The surface this antibody Fv covers, on a putative zinc ribbon domain-containing protein from Flavobacteriaceae, is part loop and part helix. It mixes methionines, cysteines and aromatic rings with polar and charged side chains.

Target sequence: METIRTSKFCQSCGMPMKKDPQHGGLNKDGTKSADYCSYCYVNGEFTFKGNAKEMQAFCKEKMIEQGSSKFLAWLFTRSIPWLSRWRTKGK

Starting binder: VH: QVQLQESGPGLVKPSETLSLTCTVSGGSLGMAYYSWIRQPPGKGLEWIGYILGVGNTNYNPSLKSRVTISVDTSKKQFSLKLSSVTAADTAVYYCAREVFLLGLGISEIWGQGTMVTVSS VL: QSALTQPASVSGSPGQSITISCTGTSSDIGDDFGVSWYQQHPGKAPKFMIYDDDTRPSGVSNRFSGSKSGNTASLTISGLQAEDEADYYCSSYTEDYKKAFGGGTKLTVL

A model of the two together, with the target as the first chain:
């Protein structure tokens, strides 16, 4: 059987999935998520409960706390609302 | 600007439980690995375990029967309990946080460490 | 006993380059896991120097570089300075995503 397709980036926060030490978050059944990193997804639930705008603000804030300029924090977080977690809202 | 600070008793009697707290300032908990590492005097680093988020723990097999790592998000703290200690548990204990920052990569910071001596 | 093997000590003269090795099995350090490197001066907490085999975190001098080939990771320090005299540890996530440290390498600058 071929391996299950996995996203290159966490569809919640945007981190590269290959950089995740656990190689994916935990689904409720104990298997690894193909779409969400271990920082974001534990036992089938998201650790961050806000909307896309709030996730973007959270990541930007963390970058600024670590010394990034406001411009760079905006630049690297601007794609978050387009990740699939946030594009399926309203369902 | 994020800082970690270990706190707890510096002296613990044999057979009792070593209990330490790491306080995180300058950020919220969550979306990070929170680890405990120890270093006996004159020796190398030994990973004790981590907690990811609020409930996903992983422990060093040699210690796992005696170790509990927990988190209190409201106090921005995570804690180590190591039961049934002996003199072999005498070490400097460090807490550490590993987080992924978009565009910047992984950031890992350590507390300054606290010496815990196990002695009668 | 450490799952990751480092030499106990290395030495070099100011201005030279030195390399510290870190060797494990494929379950400890293979292609699936990134290696990190830490610098520790006496009495201080370890400092995060390299992650994911070859990536420097913000603020780390480009005199420090990492690489990995097979099951051996290497930390190379170029332009050696007296302040580089310290203990150096490698670390990796091993099988089952547990973390392991190497035994440490004492770098002496002569």
């Amino acid at each position: 059987m071929e391996t299950i397709r996995t996203s290159k980036f966490c569809q919640s926060c945007g981190m590269p999935m290959k950089k995740d030490p656990q190689h994916g978050g935990l689904n409720k059944d104990g298997t690894k998520s193909a779409d969400y990193c271990s920082y974001c997804y534990v036992n089938g639930e998201f650790t961050f409960k806000g909307n896309a705008k709030e996730m973007q603000a959270f990541c930007k804030e963390k970058m600024i706390e670590q010394g990034s300029s406001k411009f760079l924090a905006w630049l690297f977080t601007r794609s978050i609302p387009w990740l699939s977690r946030w594009r399926t809202k309203g369902k | 600007q994020v800082q970690l600070q270990e706190s707890g008793p510096g002296l613990v009697k044999p057979s009792e439980t070593l209990s330490l707290t790491c306080t995180v300032s300058g950020g919220s908990l969550g979306m990070a690995y929170y680890s405990w590492i120890r270093q006996p005097p004159g020796k190398g680093l030994e990973w004790i375990g981590y907690i990811l988020g609020v409930g996903n723990t992983n422990y060093n097999p040699s210690l796992k029967s005696r170790v509990t790592i927990s988190v209190d998000t409201s106090k921005k703290q995570f804690s180590l309990k190591l039961s049934s200690v002996t003199a072999a548990d005498t070490a400097v204990y460090y807490c550490a946080r590993e987080v992924f920052l978009l565009g910047l990569g992984i950031s890992e910071i350590w507390g300054q460490g606290t010496m815990v001596t196990v002695s009668s | 006993q450490s799952a990751l093997t480092q030499p106990a000590s290395v030495s070099g003269s100011p201005g030279q380059s030195i390399t510290i090795s870190c060797t494990g099995t494929s379950s400890d350090i293979g292609d699936d896991f990134g290696v990190s490197w830490y610098q520790q001066h006496p009495g201080k907490a370890p400092k995060f120097m390299i992650y994911d085999d070859d990536t420097r975190p913000s603020g780390v001098s480009n005199r420090f570089s990492g690489s990995k080939s097979g099951n051996t990771a290497s930390l190379t320090i170029s332009g050696l300075q007296a302040e580089d005299e310290a203990d150096y540890y490698c670390s990796s996530y091993t099988e089952d995503y547990k973390k392991a440290f190497g035994g440490g390498t004492k770098l002496t600058v002569l």

All the complexes here are modelled, and the binding outcomes are predicted from them rather than measured. Numbering runs sequentially along each chain, not by an antibody scheme.

At the start, heavy-chain CDR-H3 reaches from the target loop at Gly14 to Pro16 across to the helices, while CDR-H1 sits around target Tyr39. The light chain meets target Lys19 and the Pro21 to His23 loop. Each variant is made from, and compared with, the parent sequence, meaning the best design so far.

## Heavy-chain V99T

V99T, in CDR-H3, gives a predicted gain and enters the parent sequence. Threonine resembles valine in shape but carries a hydroxyl, and both only graze target Tyr39. Elsewhere, heavy-chain Met31 picks up packing against target Cys13, so the benefit may be indirect.

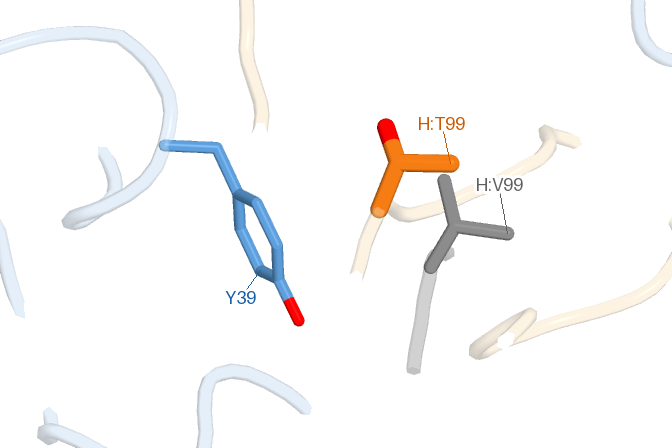
Heavy-chain V99T beside target Tyr39, with the old side chain gray, the new one orange and target residues blue. Throughout, dashed lines are the polar contacts of just the one model drawn; only those that persist from model to model count as bonds in the text.

## Heavy-chain G103V

G103V ranks about level with the parent sequence and is not kept. Valine rests against target Phe76, which this CDR-H3 glycine hardly reaches. Other contacts come and go, with the hydrogen bond from heavy-chain Tyr50 to target Gln22 among those lost, so the effects may cancel.

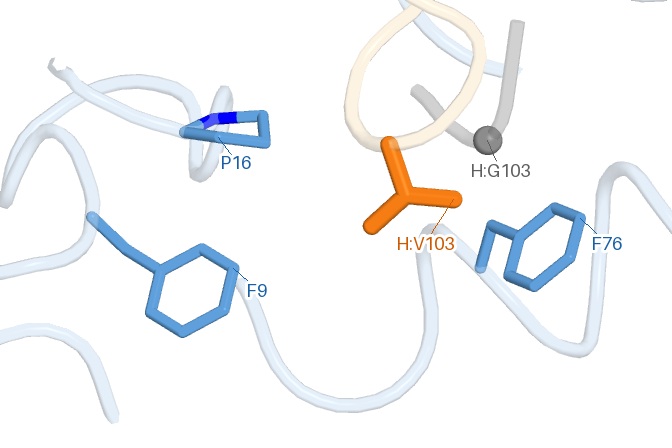
Heavy-chain G103V with target Phe9, Pro16 and Phe76, the old binder laid onto the new pose.

## Light-chain F33W

With F33W, computed binding goes down sharply. The CDR-L1 phenylalanine brushes target His23, and tryptophan also skims target Pro21, Gln22 and Lys32 without packing firmly. The larger ring may fit poorly, but such faint contacts don't explain the size of the drop.

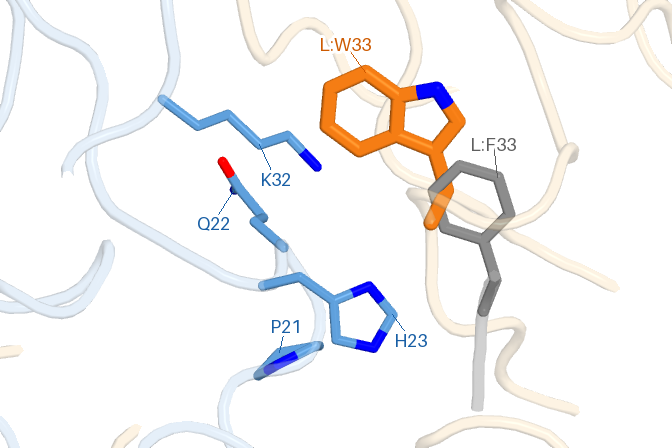
Light-chain F33W near target Pro21, Gln22, His23 and Lys32.

## Heavy-chain N56L, light-chain Y93S

Together, N56L and Y93S score far below the parent sequence. Beforehand, Asn56 in CDR-H2 lies against target Val42, and Tyr93 in CDR-L3 against target Pro21. The variant has no reliable pose. Losing an aromatic ring against proline is a plausible cost, but either change could be responsible.

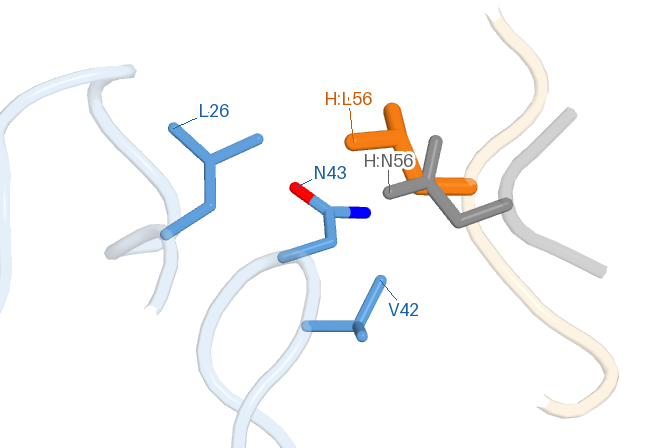
Heavy-chain N56L near target Leu26, Val42 and Asn43.

## Heavy-chain Y33I and Y50K

Y33I with Y50K brings a large predicted loss. In the parent sequence, Tyr33 of CDR-H1 hydrogen-bonds to target Gln22 and Ser38 and leans on target Tyr39, while Tyr50 of CDR-H2 also bonds to that glutamine. The new pose is uncertain, but removing both rings and their hydroxyls probably dismantles this network.

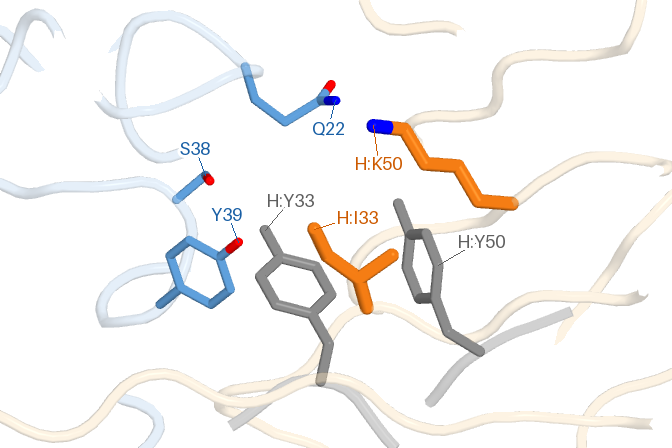
Heavy-chain Y33I and Y50K with target Gln22, Ser38 and Tyr39.

## Light-chain D32S

The D32S variant ranks much lower and cannot be placed on the target with confidence. Asp32 in CDR-L1 reaches target His23 through a backbone hydrogen bond. Serine has the same backbone, so that contact doesn't explain the result.

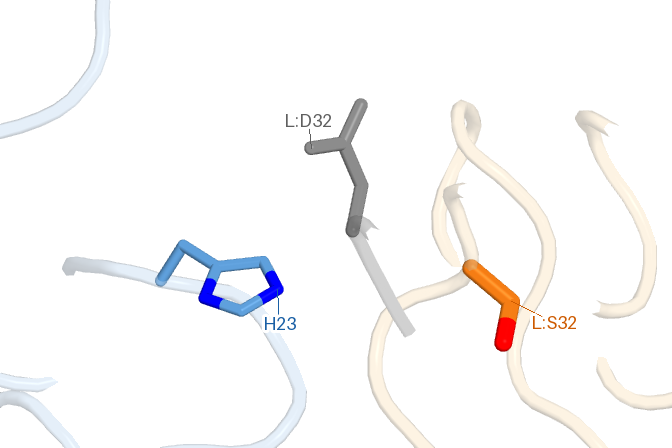
Light-chain D32S beside target His23, the variant laid onto the earlier pose.

## Heavy-chain L102G

L102G sends computed binding steeply down. This CDR-H3 leucine nestles among target Gly14, Met15, Cys59, Phe76, Thr77 and Ile80, whereas glycine only skims target Cys59, Met63 and Phe76. Emptying a largely hydrophobic pocket likely costs more than is recovered elsewhere, even with a new salt bridge from heavy-chain Arg97 to target Glu65.

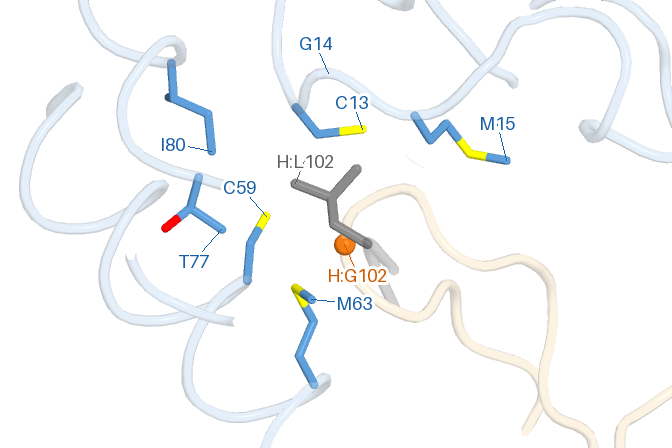
Heavy-chain L102G among target Gly14, Met15, Cys59, Met63, Thr77 and Ile80.

## Heavy-chain S28A and A32R

Combining S28A and A32R in CDR-H1 produces a large predicted loss. Originally, Ser28 just reaches target Phe58, and Ala32 target Tyr39. Arginine may be too bulky for the alanine's space, though with paired changes and no trustworthy pose that remains a guess.

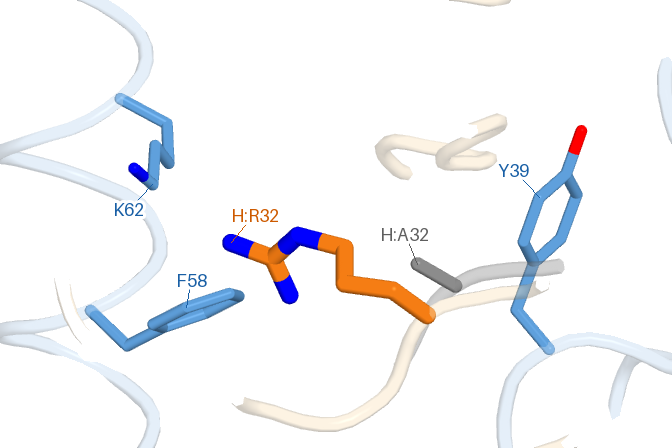
Heavy-chain A32R with target Tyr39, Phe58 and Lys62, the variant laid onto the earlier pose.

## Heavy-chain R97Y

R97Y scores far below the parent sequence. Arg97, at the base of CDR-H3, has no consistent target contact, and tyrosine merely grazes target Lys62. The contacts offer no explanation; perhaps arginine supports the loop's shape.

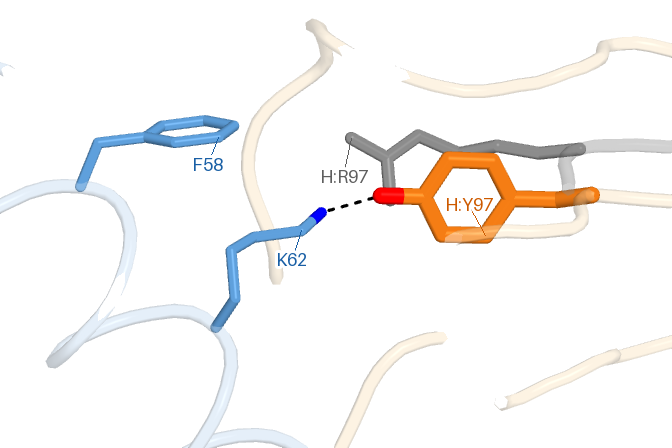
Heavy-chain R97Y near target Phe58 and Lys62.

## Heavy-chain L101F

After L101F, the design ranks much lower. Leu101 in CDR-H3 lies against the helical target residues Lys62 and Gln66, whose side chains offer nonpolar stems. Phenylalanine yields no dependable pose, which suggests that shape matters here as well as hydrophobicity.

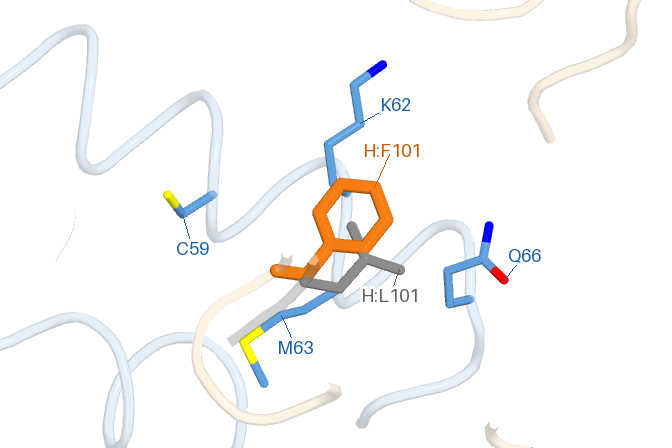
Heavy-chain L101F with target Cys59, Lys62, Met63 and Gln66.

## Heavy-chain L102K

Computed binding goes far down with L102K, and the binder's placement becomes uncertain. In the leucine's position, lysine would bring a charge among target Met15, Phe76 and Ile80. Along with the glycine result, this points to a pocket that needs nonpolar filling.

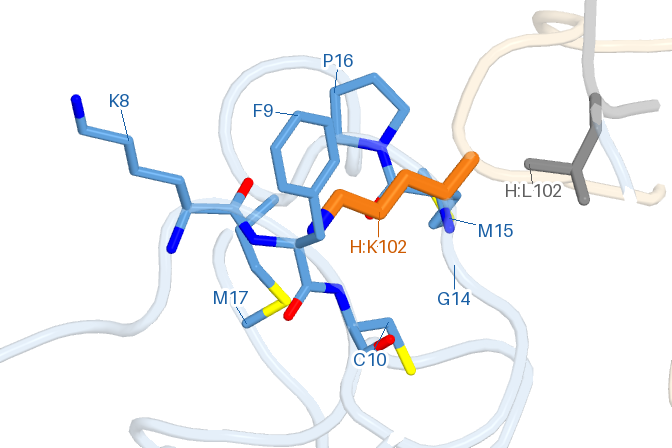
Heavy-chain L102K near target Phe9, Gly14, Met15 and Pro16, the variant laid onto the earlier pose.

## Heavy-chain G103K, light-chain Y93E

G103K plus Y93E is a large predicted loss, with no convincing pose. Both introduce charge beside nonpolar surface: heavy-chain Gly103 borders target Phe76, and light-chain Tyr93 covers target Pro21. This again hints that the tyrosine matters, without isolating it.

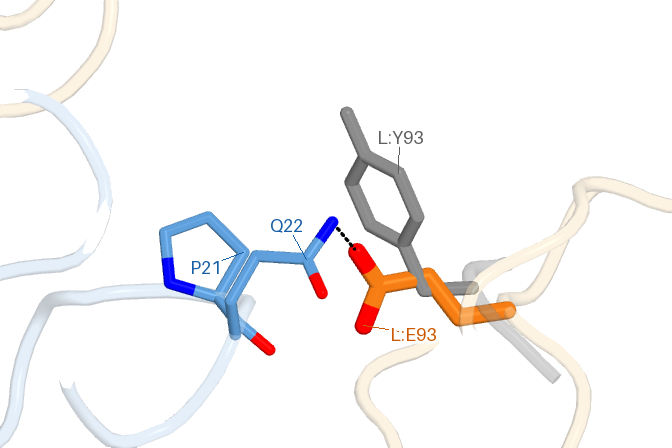
Light-chain Y93E beside target Pro21 and Gln22.

## Heavy-chain F100P

F100P ranks much higher and joins V99T in the parent sequence. Proline keeps the phenylalanine's packing against target Met15 and Tyr39, and trades target Pro16 for Cys13. Heavy-chain Ser28 gains hydrogen bonds to target Glu61 and Lys62. Meanwhile, heavy-chain Tyr33 stops packing against target Gln22, and light-chain Asp52 loses its salt bridge to target Lys19. Proline restricts the backbone, so it may hold CDR-H3 in a shape that seats the heavy chain better.

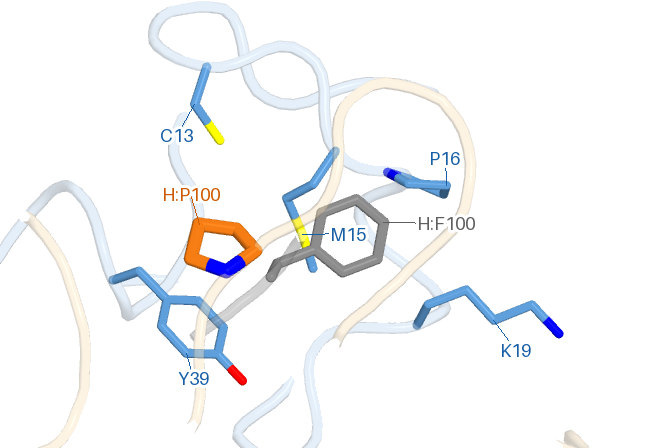
Heavy-chain F100P with target Cys13, Met15, Pro16, Lys19 and Tyr39.

## Heavy-chain Y50F and L101R

Y50F with L101R scores far below the updated parent sequence, and no reliable complex emerges. Heavy-chain Tyr50 now only brushes target Gln22, while heavy-chain Leu101 still rests on target Lys62 and Gln66. Arginine could be repelled by that lysine, though the lost tyrosine hydroxyl may also contribute.

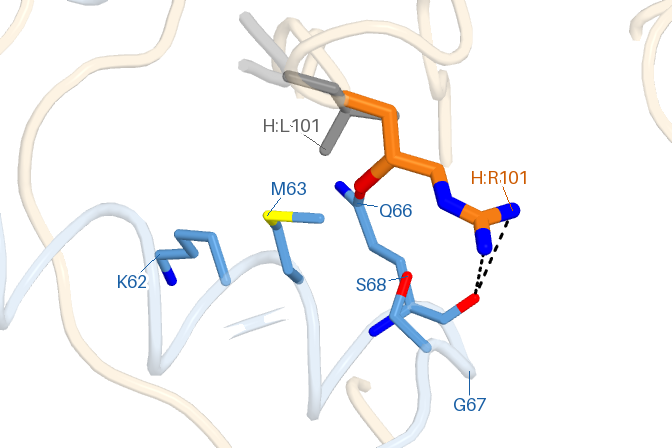
Heavy-chain L101R near target Lys62, Met63, Gln66 and Ser68.

## Heavy-chain S28Y and G105V

Pairing S28Y and G105V drives computed binding sharply down and leaves the pose unresolved. Tyrosine would displace the serine hydroxyl that bonds to target Glu61. Valine adds bulk where the CDR-H3 glycine passes close to target Met15, Pro16 and Lys19. Either could spoil the fit.

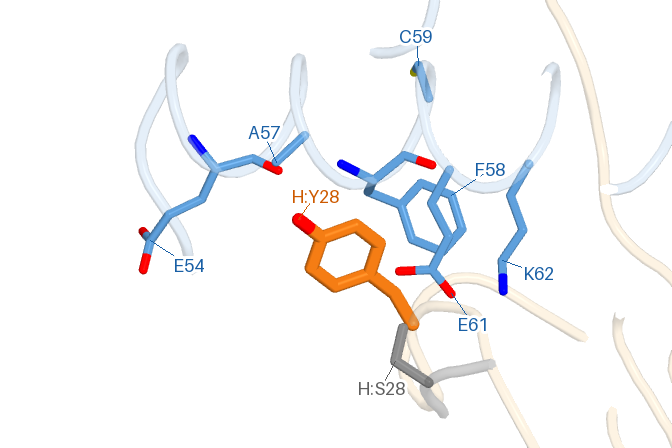
Heavy-chain S28Y with target Phe58, Glu61 and Lys62, the variant laid onto the earlier pose.

## Heavy-chain Y33T, light-chain Y51F

The variant carrying Y33T and Y51F ranks far lower and lacks a credible pose. Heavy-chain Tyr33 bonds to target Gln22 and Ser38 and contacts target Tyr39, a span threonine is probably too short to cover. Light-chain Tyr51, a framework residue against target Lys19, keeps its ring as phenylalanine but cannot be ruled out as a cause.

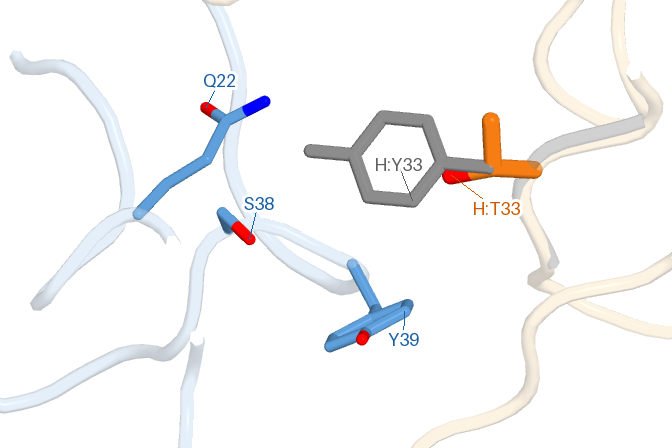
Heavy-chain Y33T with target Gln22, Ser38 and Tyr39, the variant laid onto the earlier pose.

## Heavy-chain G103F, light-chain D32T

G103F and D32T together give a predicted gain, and both are kept. Heavy-chain Phe103 retains the glycine's backbone hydrogen bond with target Gly14 and adds packing against target Phe9 and Phe76. Light-chain Thr32 preserves the backbone bond to target His23, while heavy-chain Tyr33 loses its bond to the target Ser38 side chain. An aromatic ring reaching further than valine is an appealing explanation, but neither change is tested alone.

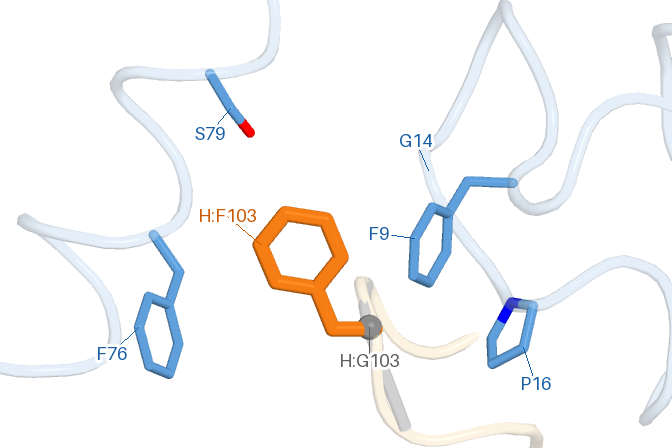
Heavy-chain G103F with target Phe9, Gly14, Pro16, Phe76 and Ser79.

## What this target wants

The best design carries heavy-chain V99T, F100P and G103F with light-chain D32T. It ranks far higher than the start, with a confidently modelled interface.

Final sequence: VH: QVQLQESGPGLVKPSETLSLTCTVSGGSLGMAYYSWIRQPPGKGLEWIGYILGVGNTNYNPSLKSRVTISVDTSKKQFSLKLSSVTAADTAVYYCARETPLLFLGISEIWGQGTMVTVSS VL: QSALTQPASVSGSPGQSITISCTGTSSDIGDTFGVSWYQQHPGKAPKFMIYDDDTRPSGVSNRFSGSKSGNTASLTISGLQAEDEADYYCSSYTEDYKKAFGGGTKLTVL

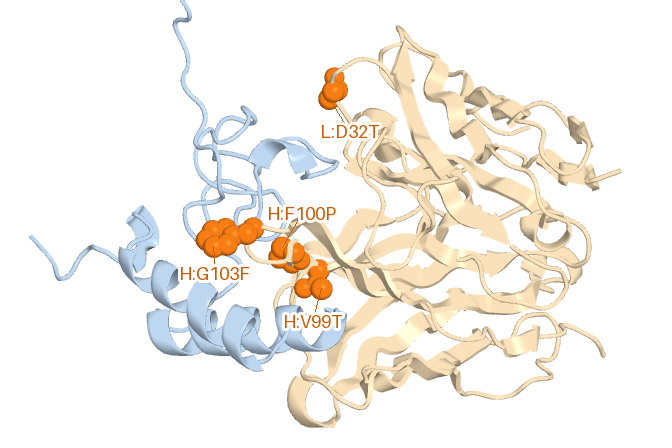
The final complex, with the target pale blue, the binder pale orange and side chains that differ from the start as orange spheres.

The predictions favor a nonpolar, closely fitted heavy-chain CDR-H3. That means proline at 100 against target Cys13, Met15 and Tyr39, leucine at 101 along target Lys62 and Gln66, and leucine at 102 in the pocket by target Phe76 and Ile80. They also favor arginine at 97, threonine at 99 and, less certainly, an aromatic ring at 103.

Around that core, heavy-chain Met31 fills a hydrophobic patch including target Phe48, Met55 and Phe58, though no variant tests it. Paired changes suggest keeping a small hydrogen-bonding residue at heavy-chain 28, and tyrosines at heavy-chain 33 and light-chain 93. The predictions disfavor emptying or charging heavy-chain 102, placing larger rings at heavy-chain 101 or light-chain 33, and serine at light-chain 32, even though threonine is accommodated there alongside heavy-chain Phe103.